# Antibody Fv mutations at the surface of CyaY

The target was the bacterial iron-sulfur cluster assembly protein CyaY.

Target sequence: MPPLSESEFLALAGKELDRIEAAVEAAADAADADIEISRTGNVMELEFENGSKIIINSQAPMQELWVAARSGGFHFRRDGERWVDTRSGDELYAALSAYVSQQAEAALKLG

Starting Fv, with the heavy (HC) and light (LC) chains each numbered sequentially: VH: EVQLVESGGGLVQPGGSLRLSCATSGFTFSKYYMSWVRQAPGKGLVWIGEVSPKGLMTNYTPSLKDQFTISRDNAKNTLYLQMNSLRAEDTAVYYCTRIGVSKLGSATIGLDYWGQGTLVTVSS VL: DIQMTQSPSSLSASVGDRVTITCRASQDIFKYLNWYQQKPGKAPKLLIYYASRLQSGVPSRFSGSGSGTDFTFTISSLQPEDIATYYCQQDLAGPWTFGQGTKLEIK

This is the structural model for those sequences.
Amino acid sequence: MPPLSESEFLALAGKELDRIEAAVEAAADAADADIEISRTGNVMELEFENGSKIIINSQAPMQELWVAARSGGFHFRRDGERWVDTRSGDELYAALSAYVSQQAEAALKLG
Amino acid sequence: EVQLVESGGGLVQPGGSLRLSCATSGFTFSKYYMSWVRQAPGKGLVWIGEVSPKGLMTNYTPSLKDQFTISRDNAKNTLYLQMNSLRAEDTAVYYCTRIGVSKLGSATIGLDYWGQGTLVTVSS
Amino acid sequence: DIQMTQSPSSLSASVGDRVTITCRASQDIFKYLNWYQQKPGKAPKLLIYYASRLQSGVPSRFSGSGSGTDFTFTISSLQPEDIATYYCQQDLAGPWTFGQGTKLEIK
Repeated sequence: MPPLSESEFLALAGKELDRIEAAVEAAADAADADIEISRTGNVMELEFENGSKIIINSQAPMQELWVAARSGGFHFRRDGERWVDTRSGDELYAALSAYVSQQAEAALKLG
Repeated sequence: EVQLVESGGGLVQPGGSLRLSCATSGFTFSKYYMSWVRQAPGKGLVWIGEVSPKGLMTNYTPSLKDQFTISRDNAKNTLYLQMNSLRAEDTAVYYCTRIGVSKLGSATIGLDYWGQGTLVTVSS
Repeated sequence: DIQMTQSPSSLSASVGDRVTITCRASQDIFKYLNWYQQKPGKAPKLLIYYASRLQSGVPSRFSGSGSGTDFTFTISSLQPEDIATYYCQQDLAGPWTFGQGTKLEIK
């Protein structure tokens, strides 16, 4: 697929961060989990009750979404309408569900 | 008065096993991630891994995960490191550490308290 | 994994000198960078977290700065008790990783 312009990538990444935020809020409500979400520009921080964090940010030069969690650092690239891990091929929301569940110490499903 | 006191170190033969304990006091143990770090003589610090506050999740430095198991007993305020198939390169001081929590919510604090360490020597 | 590289590996300085140690991360770690001091025969001690915040009880001559990939640790006026090895460490993503250490000696 042809590469996106920086402005096109930022628009898609920004919309995806919005969707992630909504998904986390919904999953936290469903599981009665306390997750604090904050955003500054292209960076989103999830803070868990146990004090751990997940950092999600967009990287325009790489055209990726990066996720930093206790289990590792992960990079996602668009594949059609989805985002997939550049190494494992895992779909973004399935992967986030695993990362978030680990740090919430409870089962959460995003998406 | 946070205190972390390691015990269980000593001399062990190659291929052997050893379990280290870390007795904790002065804080609410069940609310913190806990971690082990080791340091071979004259060498740098190596993060071994961590265990979540409820004990449900662990994460390890990948090269060490098949050899070490971190666990905790929240009723006894004690952290454990099970070490298996020990080799000479596992000779080190092993430190119990607490992973700090930011009071303001957005800043990460690193390994804010450390025990004095316990020496494990792997030698024939 | 995020690799941390310290420079220099060792240095000698005189009491009163300004000492600077640098740390470089293999990828953007924002400000998720900590500094530790380890005096000979002792456990490490956290000095600075989140790149620039002083841990409670740490003297003000110690400071840190930087963001992204390049970080600096400074002792404004070296004291005899500052003889130690200093380590940087990232806590952005697992596994947590340390720099190789910088050994500081008095001339």

All structures and binding effects described here were inferred by computation, not observed experimentally.

## HC Gly105→Lys

In the predictions, HC Gly105→Lys appeared to boost binding. The CDR-H3 glycine had only grazed target Glu47 and Lys53. Lysine added a faint contact with target Glu36, and HC Thr108 came to rest against target Lys53. A positive charge near two glutamates plausibly helped. This mutant became the working design.

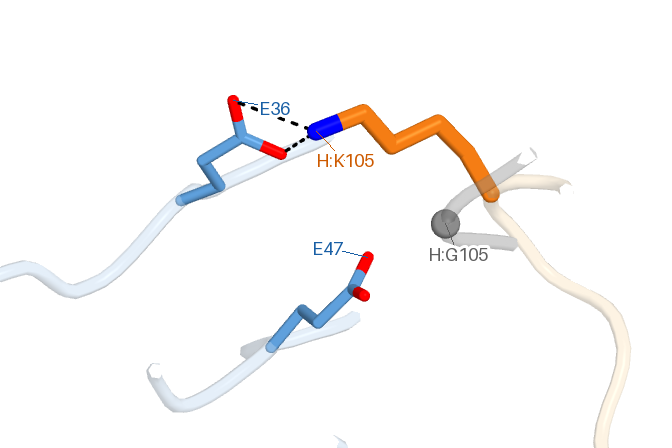
HC Gly105→Lys with target Glu36 and Glu47, showing the old side chain in gray, the new in orange and the target's residues in blue. Throughout, dashed lines are the polar contacts of just the one model drawn; the text follows the consensus of the predictions, so the two can differ.

## HC Met57→Phe + HC Ile99→Phe

Swapping in these two phenylalanines made a stronger predicted binder. In CDR-H2, Met57 had rested on target Gln102, whereas Phe57 also covered Ser101 and Glu105. In CDR-H3, Phe99 packed against target Arg70, which isoleucine had scarcely reached. HC Leu56 gained a backbone hydrogen bond to target Glu105, while HC Tyr33 left target Asn50.

Aromatic faces suit both broad surfaces and arginine's flat, charged group, so either mutation could have helped. Both joined the working design.

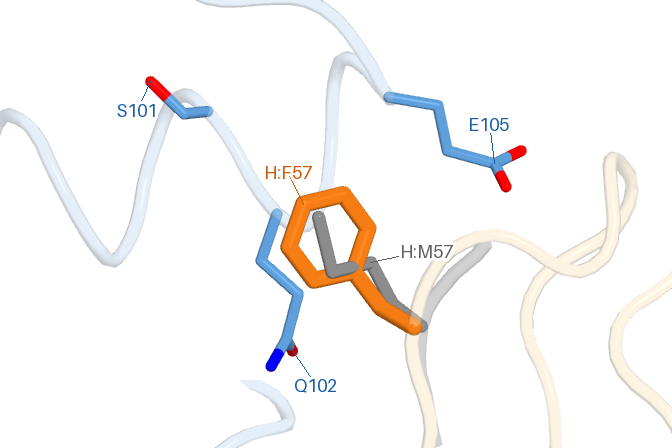
HC Met57→Phe with target Ser101, Gln102 and Glu105.

## LC Trp96→Gln

Given LC Trp96→Gln, the Fv was expected to bind much as before. The CDR-L3 tryptophan had lain against target Arg70; glutamine only brushed it, while HC Val101 gained contact with target Gly51. This ring seemed dispensable, but the working design retained it.

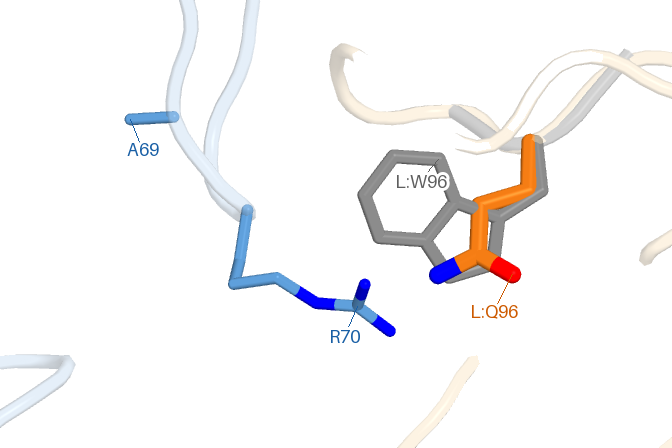
LC Trp96→Gln with target Ala69 and Arg70.

## LC Phe30→Tyr

After LC Phe30→Tyr, predicted binding was essentially unchanged. The CDR-L1 phenylalanine had packed on target Val43 and Asn57. Tyrosine covered Val43 and Ile55 and hydrogen-bonded to Asn57, a bond that perhaps only repaid the cost of displacing water. Phe30 stayed.

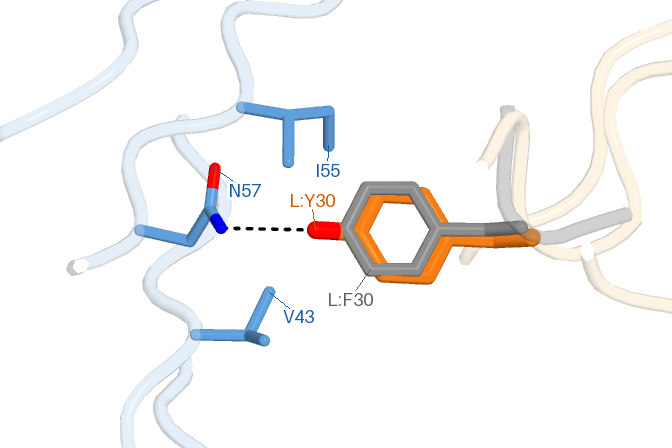
LC Phe30→Tyr with target Val43, Ile55 and Asn57.

## HC Glu50→Tyr + LC Phe30→Asn

This pair appeared to compromise modelled binding severely and was discarded. HC Glu50, in CDR-H2, had formed a salt bridge with target Arg70, and LC Phe30 had covered target Val43 and Asn57. The mutant could not be placed reliably on CyaY, so its contacts were unknown. Losing the charge pair, the nonpolar cover or both might have been responsible.

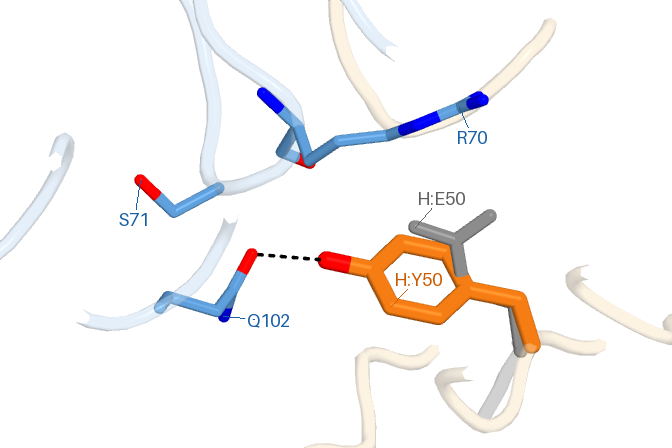
HC Glu50→Tyr with target Arg70, Ser71 and Gln102.

## HC Leu56→Val

Swapping in valine at HC position 56 left an equally good predicted binder. The CDR-H2 leucine had touched target Glu105 and hydrogen-bonded to it through the backbone. Valine made no lasting target contact, suggesting that those interactions contributed little. Leu56 remained.

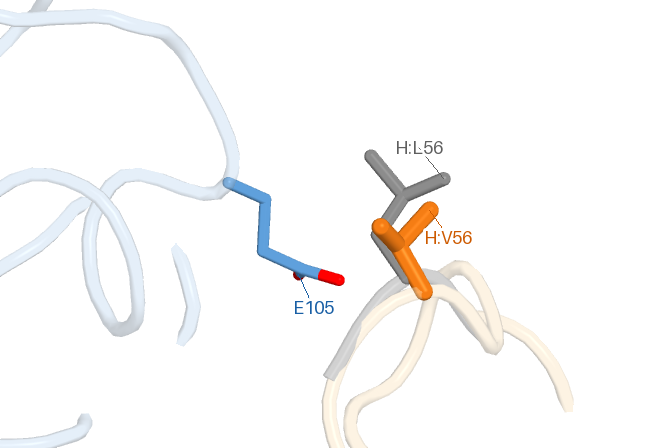
HC Leu56→Val with target Glu105.

## HC Tyr33→Trp + LC Gly94→Leu

Given these mutations, the Fv was expected to bind far worse. In CDR-H1, Trp33 kept tyrosine's contacts with target Ser52 and Arg70 and added packing and a hydrogen bond at Asn50. In CDR-L3, Leu94 pressed on target Arg70 but lost glycine's backbone-to-backbone hydrogen bond with Ala69.

New contacts formed elsewhere, but HC Leu56 released target Glu105 and HC Asn59 lost its hydrogen bond to target Gln102. Two larger side chains may have crowded the Arg70 site. Neither was kept.

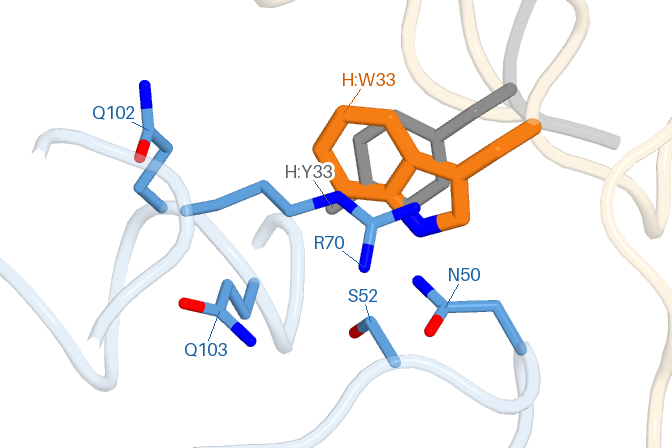
HC Tyr33→Trp with target Asn50, Ser52, Arg70, Gln102 and Gln103.

## LC Gly94→Ala

After LC Gly94→Ala alone, predicted binding was weaker. Alanine preserved the backbone bond to target Ala69 and added contact with Arg70. HC Asn59 gained a hydrogen bond to the backbone of target Arg70, while HC Leu56 lost its seemingly expendable bond to target Glu105.

These contacts did not readily explain the decline. The close approach of the two backbones may have favored glycine's small size or flexibility, which would also fit the leucine mutant. Gly94 was retained.

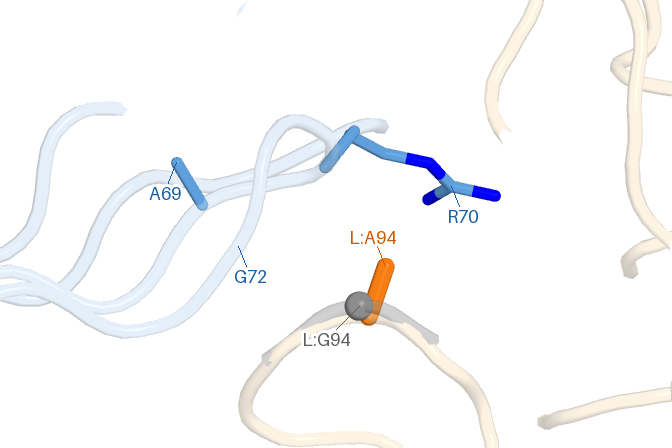
LC Gly94→Ala with target Ala69, Arg70 and Gly72.

## HC Tyr33→Glu + HC Lys105→Gln

In the models, this combination appeared to weaken binding greatly. Glu33 formed a salt bridge with target Arg70 but gave up tyrosine's contact with target Ser52. Lys105, which in the working design now formed a salt bridge with target Glu36, became a glutamine hydrogen-bonded to target Ser38. LC Gln27 also left target Trp66.

Since HC Glu50 already paired with the arginine, a second acid may have been poor compensation for a ring and another charge pair. Both mutations were dropped.

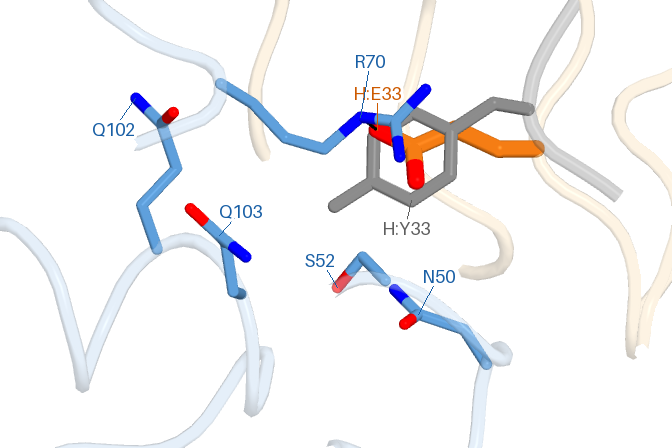
HC Tyr33→Glu with target Asn50, Ser52, Arg70, Gln102 and Gln103.

## HC Thr108→Ile + LC Leu92→Asp

Swapping in this pair left a much weaker predicted binder, and it was set aside. HC Thr108 had rested on target Lys53, and LC Leu92, in CDR-L3, on target Ile55 and Ala68. No dependable binding arrangement emerged for the mutant. Placing a carboxylate against that nonpolar patch was a plausible cause, although the isoleucine could not be excluded.

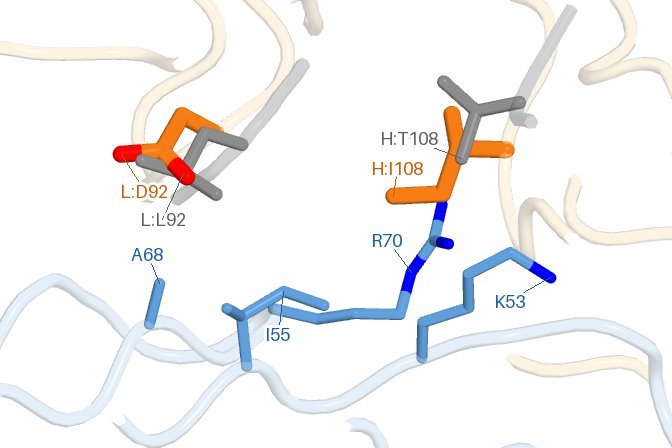
HC Thr108→Ile + LC Leu92→Asp laid onto the earlier design's pose, with target Lys53, Ile55, Ala68 and Arg70.

## HC Leu56→Ile + HC Phe57→Tyr

Given these CDR-H2 mutations, the Fv was expected to bind about as well as before. Ile56 lost leucine's backbone bond and only skimmed target Glu105. Tyr57 covered target Ser101, Gln102 and Glu105 as phenylalanine had, so either ring seemed adequate. HC Phe99 lost its packing on target Arg70 without evident net cost. The working design stood.

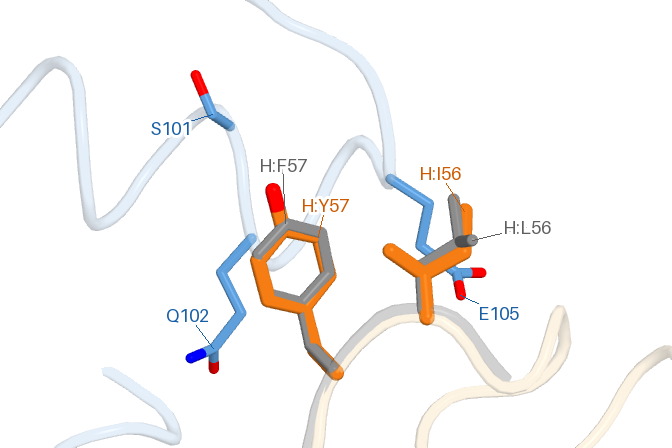
HC Leu56→Ile + HC Phe57→Tyr with target Ser101, Gln102 and Glu105.

## HC Tyr33→Asp + HC Phe57→Gly

After these mutations, the Fv was predicted to bind more loosely. Asp33 made a salt bridge with target Arg70 but lost target Ser52. Gly57 abandoned target Ser101 and barely reached Gln102 and Glu105. Added contacts, including LC Tyr32 against target Lys53, apparently could not offset the removal of two rings, though their separate costs were unresolved. Neither mutation was adopted.

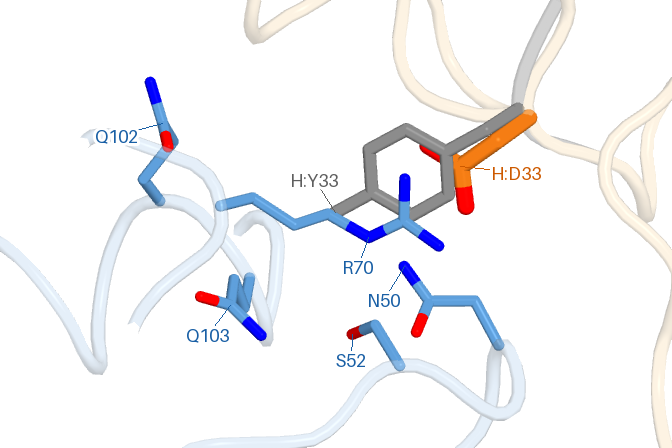
HC Tyr33→Asp with target Asn50, Ser52, Arg70, Gln102 and Gln103.

## HC Tyr33→Phe

HC Tyr33→Phe appeared neutral for computed binding. Phenylalanine kept target Ser52 and Arg70 and added Asn50. HC Phe57 traded target Glu105 for Ser71, and HC Asn59 switched its hydrogen bond from target Gln102 to the Arg70 backbone. The hydroxyl seemed unnecessary, but Tyr33 stayed.

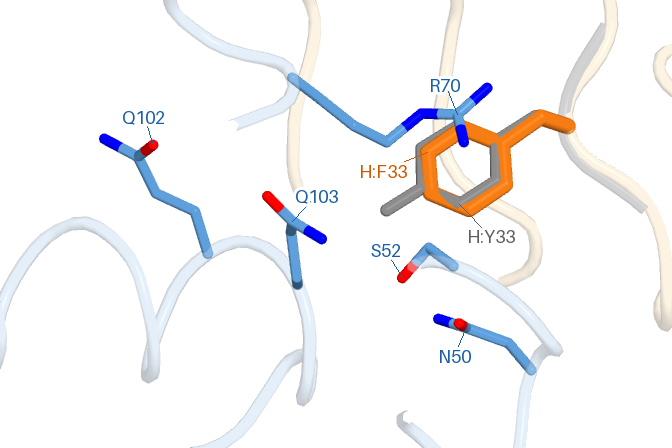
HC Tyr33→Phe with target Asn50, Ser52, Arg70, Gln102 and Gln103.

## HC Val101→Ile + LC Phe30→Met

Swapping in these residues left predicted affinity about the same. In CDR-H3, Ile101 remained as peripheral to target Asn50 and Gly51 as valine had been. LC Met30 kept target Val43 and exchanged Asn57 for Ile55, suggesting that nonpolar bulk could serve there without a ring. Neither was carried forward.

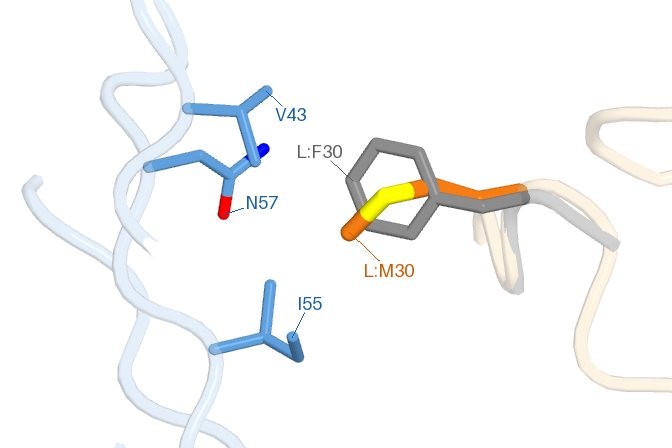
LC Phe30→Met with target Val43, Ile55 and Asn57.

## LC Trp96→Phe

Given LC Trp96→Phe, the Fv was expected to bind comparably. The smaller ring still lay against target Arg70, and HC Asn59 gained contact with target Ser71. As with glutamine, the position seemed permissive. Trp96 remained.

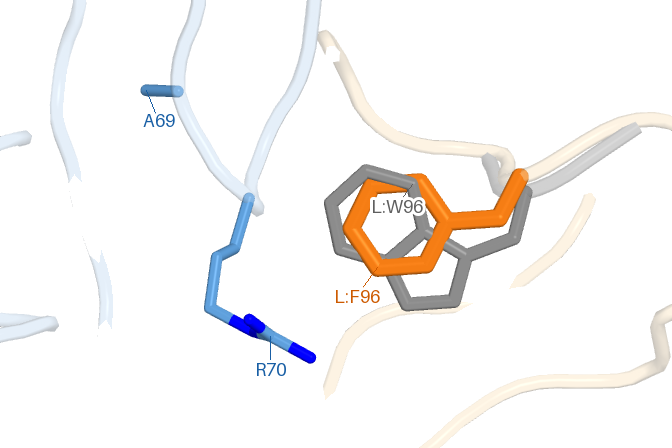
LC Trp96→Phe with target Ala69 and Arg70.

## HC Tyr33→His

After HC Tyr33→His, modelled binding held roughly steady. Histidine lost target Ser52 but packed against and hydrogen-bonded to Arg70. A modest ring beside the arginine thus seemed sufficient. The working design was unchanged.

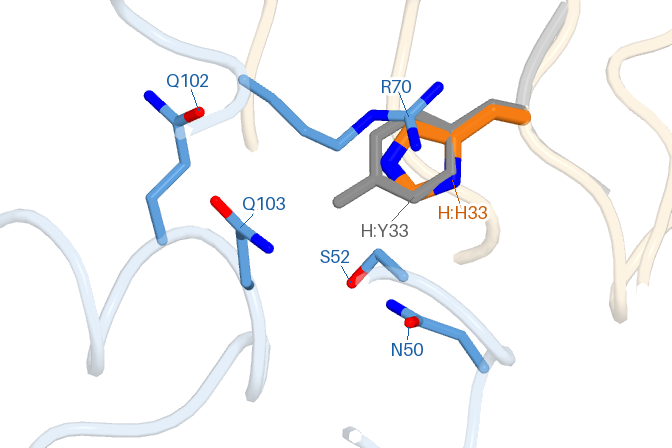
HC Tyr33→His with target Asn50, Ser52, Arg70, Gln102 and Gln103.

## The final design

The best design carried HC Met57→Phe + HC Ile99→Phe + HC Gly105→Lys. It was predicted to bind far better than the starting Fv, with a confidently modelled interface.

Final sequence: VH: EVQLVESGGGLVQPGGSLRLSCATSGFTFSKYYMSWVRQAPGKGLVWIGEVSPKGLFTNYTPSLKDQFTISRDNAKNTLYLQMNSLRAEDTAVYYCTRFGVSKLKSATIGLDYWGQGTLVTVSS VL: DIQMTQSPSSLSASVGDRVTITCRASQDIFKYLNWYQQKPGKAPKLLIYYASRLQSGVPSRFSGSGSGTDFTFTISSLQPEDIATYYCQQDLAGPWTFGQGTKLEIK

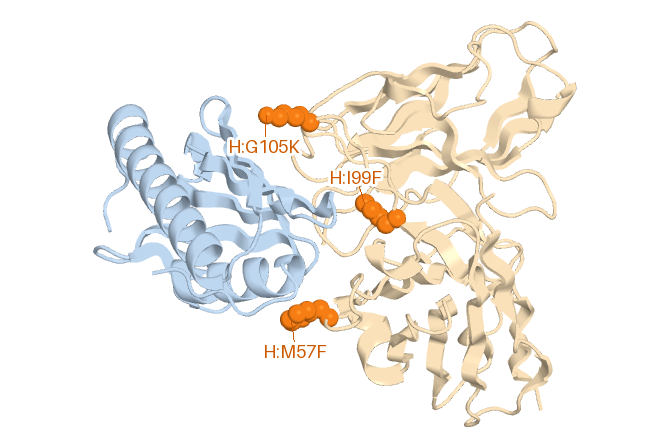
The final complex, with the target in pale blue, the binder in pale orange and the side chains that differ from the start as orange spheres.

## What CyaY wants from a binder

The predictions favored surrounding target Arg70 with an acid at HC position 50 and aromatic rings, with Tyr, Phe or His at HC 33 and Phe at HC 99. They also favored lysine at HC 105 near target Glu36, and Phe or Tyr at HC 57 over target Ser101, Gln102 and Glu105. On the light chain, they favored glycine at 94 against target Ala69, and largely nonpolar side chains at 30 and 92 over target Val43, Ile55 and Ala68. HC 56 and LC 96 tolerated the replacements tried.

The clearest thing to avoid was a side chain at LC 94, where even alanine lowered predicted binding. Acids or tryptophan at HC 33, loss of HC Glu50, glycine at HC 57, and small polar residues at LC 30 or 92 were also suspect, although each was tested only alongside another mutation. Extra hydrogen bonds or salt bridges did not in themselves ensure a better prediction.